The starting design is a 71-residue minibinder: SLAEVVRQMRRLLEEPDPDPDEMAYYLVAAADREADEDDEEARRLAREFRRRFRERYGENGSPLIYRPPGQ

Its target is a thioredoxin family protein from Aquirufa: MKYLLIALLAISLTTTAQDEPAGVRFFEGTFRQAMAKAKKENKGIMFDAYTTWCGPCKVLKSKVFPNPELGAYINEHFVSIGVDMEAGEGPALANMYPLEGYPTVFFLDASGKVKKKVLGLPQGGAKELLAIAKSIK

All structures and binding effects here are computed, with none measured at the bench.

The binder docks through its second helix and a late loop. From the helix, Tyr25 rests on target Lys63, Leu27 on Gln123, Val28 on Val59, Lys63 and Leu121, Ala31 on Gly124, and Ala35 on Lys127. In the loop, Leu64 and Tyr66 form backbone-to-backbone hydrogen bonds with target Leu121 and Tyr102, respectively. Binder Ile65 and Pro68 add packing, and Glu59 makes a backbone hydrogen bond to target Gln123.

## Variant 1: position 28

With valine 28 changed to proline, predicted engagement with the target fades sharply from the start. The valine sits against target Val59, Lys63 and Leu121, whereas the proline variant cannot be placed reliably. Proline lacks a backbone NH and probably distorts the helix carrying this contact.

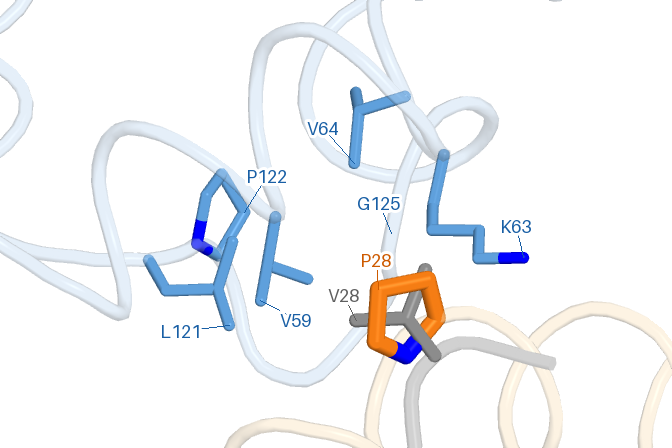
Valine 28 to proline, with the old side chain gray, the new one orange, and target residues including Val59, Lys63 and Leu121 blue. In every panel, a dashed line is a polar contact in that particular model; only those that persist from model to model count as bonds in the text.

## Variant 2: position 65

Isoleucine 65 to glutamate diminishes predicted affinity versus the current lead, still the starting design. Isoleucine covers target Gly101 and Leu119; with glutamate, the docking becomes uncertain. A charge is presumably costly to bury against this largely nonpolar patch.

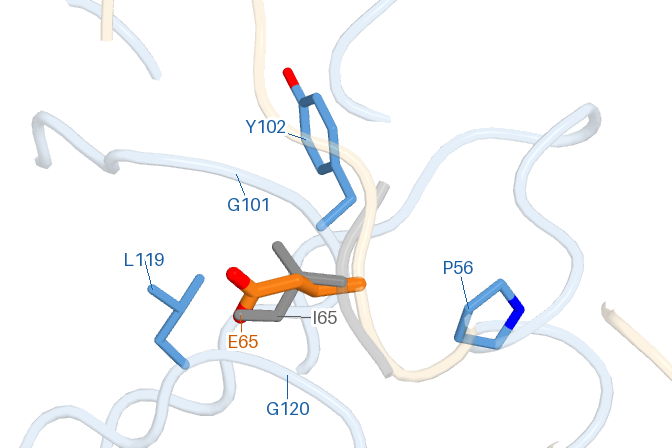
Isoleucine 65 to glutamate, near target Gly101 and Leu119.

## Variant 3: position 58

The glycine 58 to methionine variant is predicted to perform far worse than the current lead. This loop glycine has no stable target contact, yet replacing it leaves no convincing complex. Contacts do not explain this, though the loop may need glycine's backbone freedom.

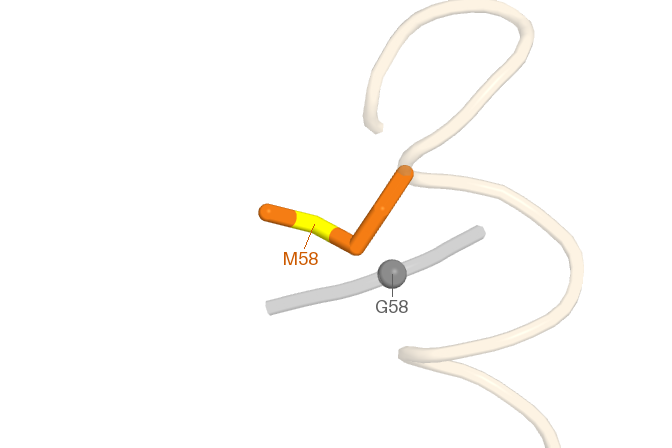
Glycine 58 to methionine, with no target residue near enough to draw.

## Variant 4: position 67

Modelled binding holds with arginine 67 to valine, and the current lead stays. Arginine only grazes target Glu100, Gly101 and Leu119, and valine still brushes the first two. The long, charged side chain appears to contribute little.

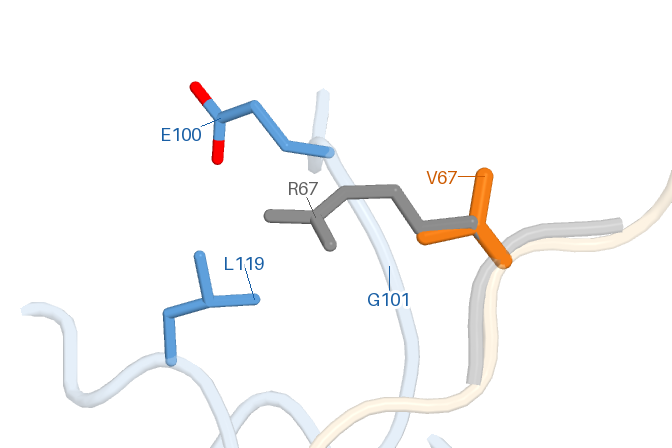
Arginine 67 to valine, beside target Glu100, Gly101 and Leu119.

## Variant 5: position 64

Engagement is expected to fall steeply with leucine 64 to histidine. Leucine lies against target Leu121 and Gln123 while its backbone bonds to Leu121. Histidine yields no dependable bound arrangement, perhaps because a flat, polar ring fits poorly where the branched hydrocarbon sits.

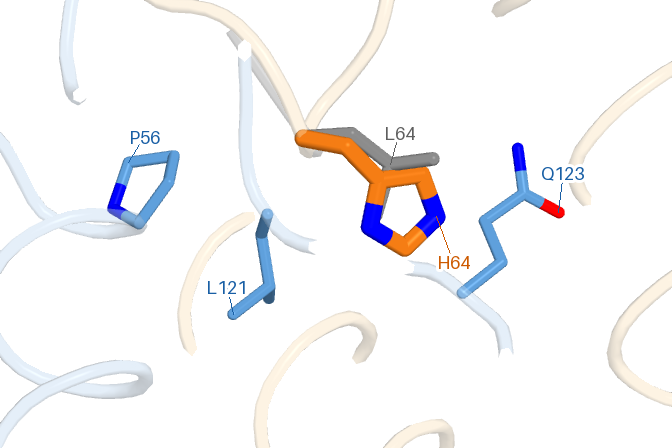
Leucine 64 to histidine, among target Pro56, Leu121 and Gln123.

## Variant 6: position 29

Alanine 29 to leucine leaves computed affinity far below the current lead's. Alanine merely skims target Lys63, but the leucine variant finds no clear docking position. That light contact explains little; the extra bulk may crowd the interface or the binder's own fold.

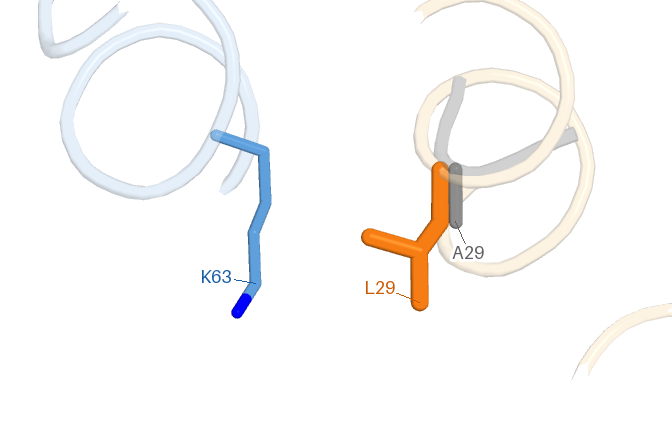
Alanine 29 to leucine, next to target Lys63.

## Variant 7: position 33

The arginine 33 to isoleucine variant performs better in prediction and becomes the current lead. Neither residue keeps a steady contact with the target, so the interface offers no direct explanation. An effect on how the second helix sits within the binder is possible.

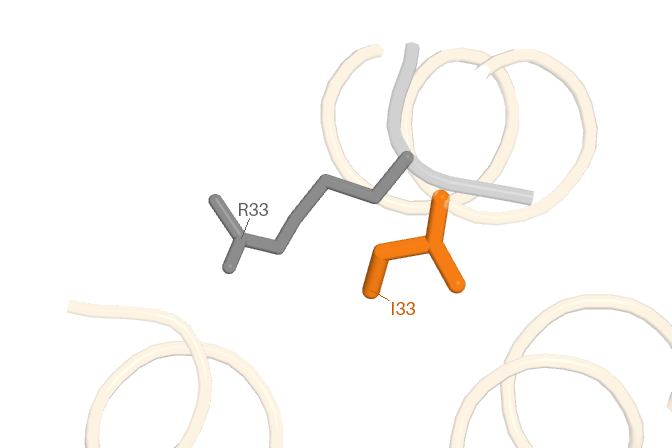
Arginine 33 to isoleucine, with no target residue within drawing range.

## Variant 8: position 64

Predicted binding worsens greatly with leucine 64 to phenylalanine. Leucine's packing on target Leu121 and Gln123 gives way to an unresolved docking. Since phenylalanine is also hydrophobic, this result and the histidine one suggest that shape matters here.

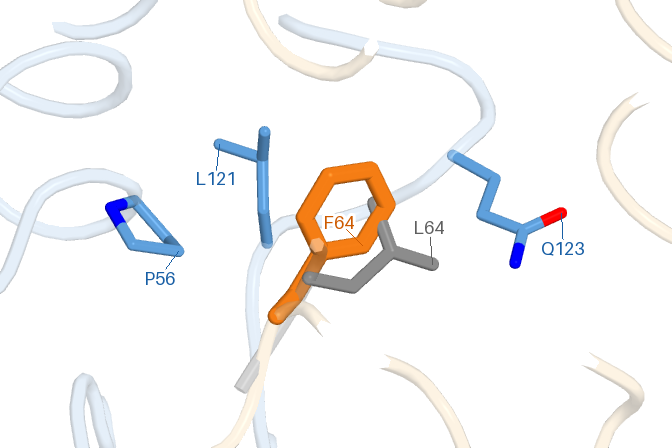
Leucine 64 to phenylalanine, with target Pro56, Leu121 and Gln123.

## Variant 9: position 66

The tyrosine 66 to leucine variant's modelled engagement drops heavily. In the current lead, tyrosine packs against target Cys54, Pro56 and Tyr102 and bonds to the Tyr102 backbone. Leucine could offer the same backbone bond, yet no trustworthy complex emerges, suggesting that the broad ring helps seat the loop.

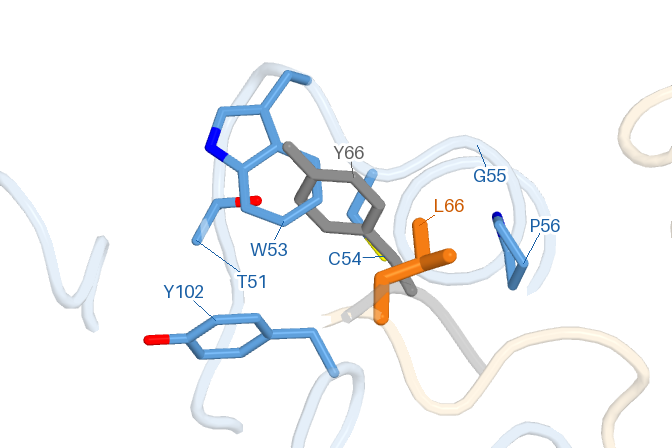
Tyrosine 66 to leucine, near target Trp53, Cys54, Pro56 and Tyr102.

## Variant 10: position 21

Aspartate 21 to serine retains the current lead's predicted affinity and is not carried forward. Both residues make only glancing contact with target Gly55 and Val59, so the negative charge seems dispensable at this edge.

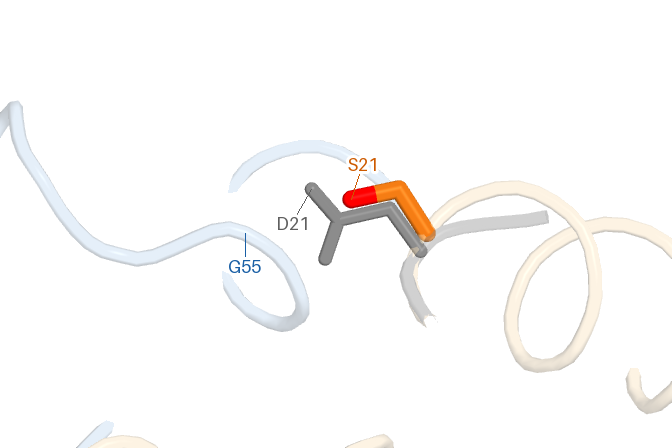
Aspartate 21 to serine, beside target Gly55.

## Variant 11: position 59

The glutamate 59 to asparagine variant is computed to perform on par with the current lead, which stays. The backbone hydrogen bond to target Gln123 disappears, and no lasting contact replaces it. That bond apparently carries little weight.

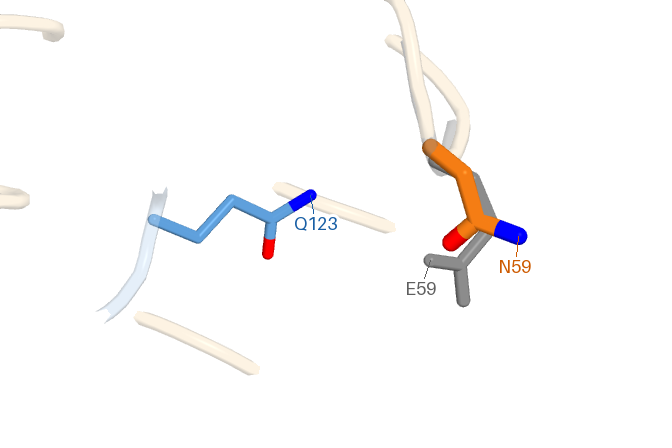
Glutamate 59 to asparagine, near target Gln123.

## Variant 12: position 59

Binding is expected to hold with glutamate 59 to glutamine, so the change is not kept. Glutamine preserves the backbone bond to target Gln123 and also hydrogen-bonds to it separately. The addition may simply replace a bond to water, for little net benefit.

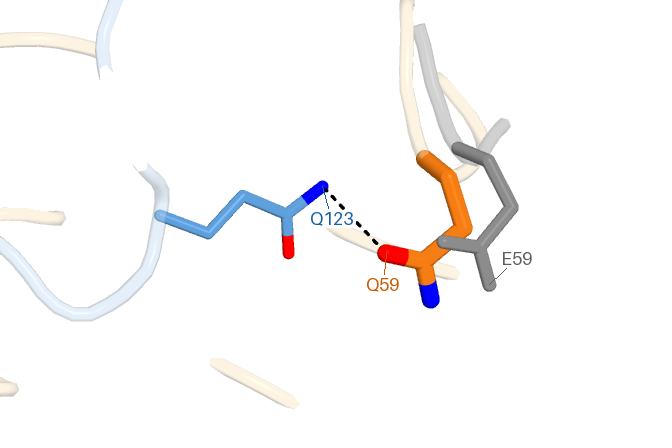
Glutamate 59 to glutamine, alongside target Gln123.

## Variant 13: position 59

With glutamate 59 to aspartate, predicted engagement intensifies, and the change joins Ile33 in the current lead. The backbone bond to target Gln123 is unchanged, leaving the gain unexplained by contacts. As neither asparagine nor glutamine helps, short reach and negative charge together may steady the binder's loop.

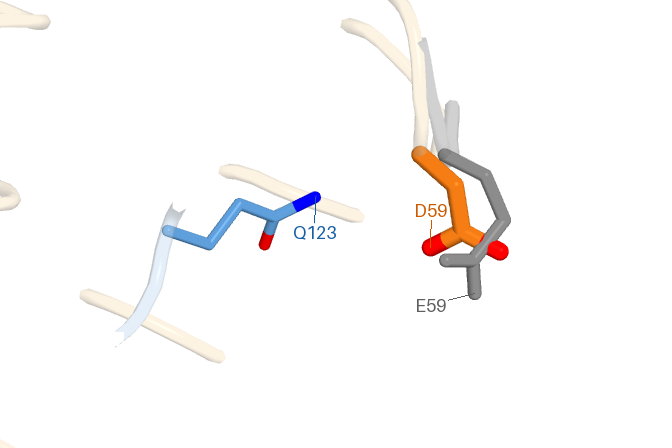
Glutamate 59 to aspartate, next to target Gln123.

## Variant 14: position 67

Arginine 67 to histidine leaves computed affinity about level, and the current lead keeps arginine. Faint contact with target Glu100 and Gly101 becomes a hydrogen bond to the Glu100 backbone, while binder Tyr66 gains packing on target Trp53. As with valine, the position looks tolerant, and extra contacts bring no evident advantage.

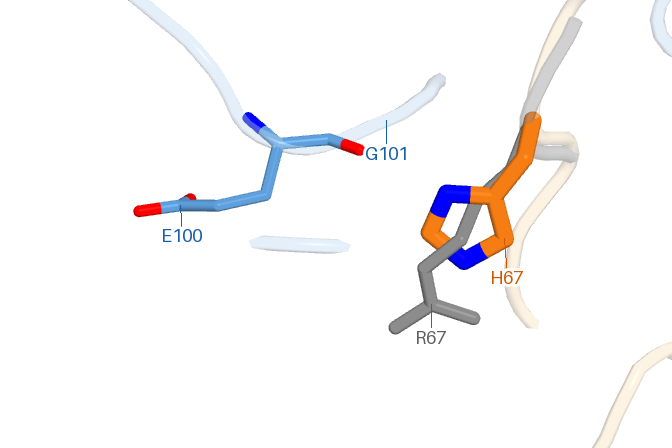
Arginine 67 to histidine, by target Glu100 and Gly101.

## Variant 15: position 28

The valine 28 to alanine variant is predicted to fare much worse than the current lead. Valine now touches target Lys63, Val64 and Leu121; with alanine, the binder has no reliable placement. Alanine suits helices well, so lost hydrophobic packing is the likely cause, and it may contribute to the proline result too.

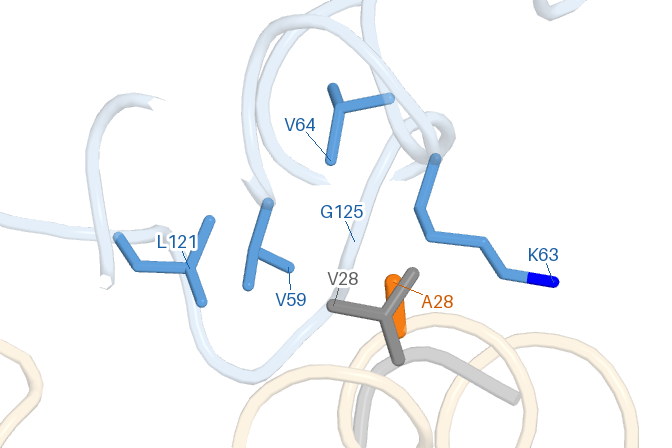
Valine 28 to alanine, among target Val59, Lys63, Val64 and Leu121.

## Variant 16: position 64

Leucine 64 to phenylalanine, now alongside binder Asp59, again severely worsens modelled binding. Leucine still bonds to target Leu121 and packs on Leu121 and Gln123, while phenylalanine leaves the complex in doubt. The nearby aspartate does not appear to make a ring easier to accommodate.

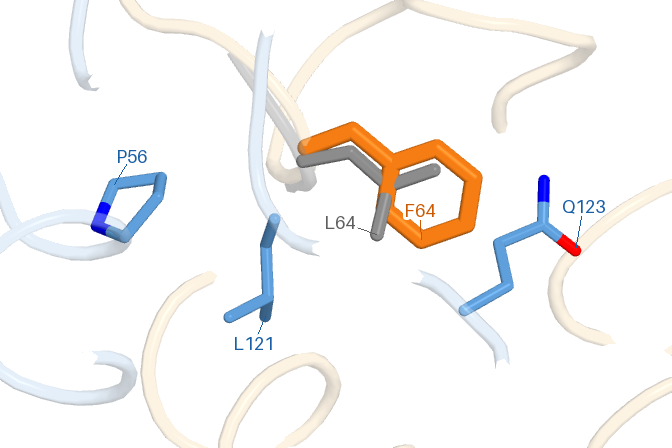
Leucine 64 to phenylalanine, beside target Pro56, Leu121 and Gln123.

## Variant 17: position 27

Predicted engagement strengthens with leucine 27 to valine, which enters the current lead. Both residues rest on target Gln123, while neighbouring binder Val28 loses its packing on target Lys63 and Val64. The smaller side chain may let the helix settle differently, but the contacts alone do not account for the gain.

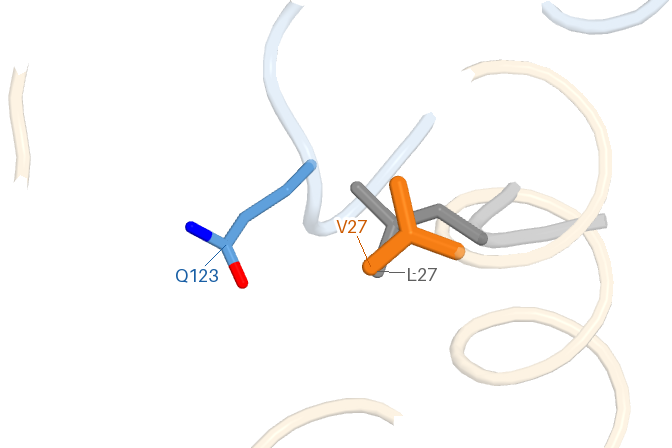
Leucine 27 to valine, near target Gln123.

## The final design

The best design overall combines arginine 33 to isoleucine, glutamate 59 to aspartate and leucine 27 to valine: SLAEVVRQMRRLLEEPDPDPDEMAYYVVAAADIEADEDDEEARRLAREFRRRFRERYGDNGSPLIYRPPGQ

It is predicted to bind far better than the start, and its interface is modelled with confidence. Binder Val28 now rests on target Val59 and Leu121, and the bond from binder Asp59 to target Gln123 is no longer among the steady contacts.

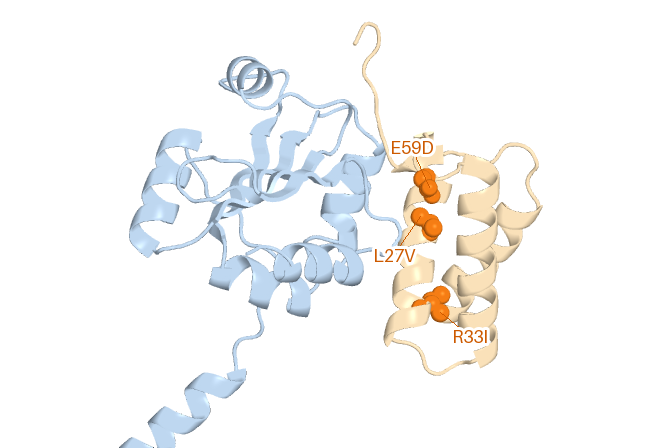
The final complex, with the target pale blue, the binder pale orange, and side chains that differ from the start as orange spheres.

## What the target wants

The predictions favor a binder loop that pairs with the backbone of target Leu121 and Tyr102, supported by well-fitted side chains. These are leucine at binder position 64, nonpolar isoleucine at 65 over target Gly101 and Leu119, and aromatic tyrosine at 66 against target Cys54, Pro56 and Tyr102. On the binder's helix, they favor compact, branched valines at 28, against target Val59 and Leu121, and at 27, against target Gln123. Binder Tyr25, Ala31, Ala35 and Pro68 complete the interface, but their preferences are untested.

The predictions also favor binder Ile33 and Asp59, although neither adds a target contact. Binder positions 21 and 67 tolerate the replacements tried, and added hydrogen bonds at 59 and 67 bring no clear predicted gain. The changes to avoid in the binder are rings at 64, a negative charge at 65, leucine at 66, proline or alanine at 28, and bulky replacements for Ala29 or Gly58.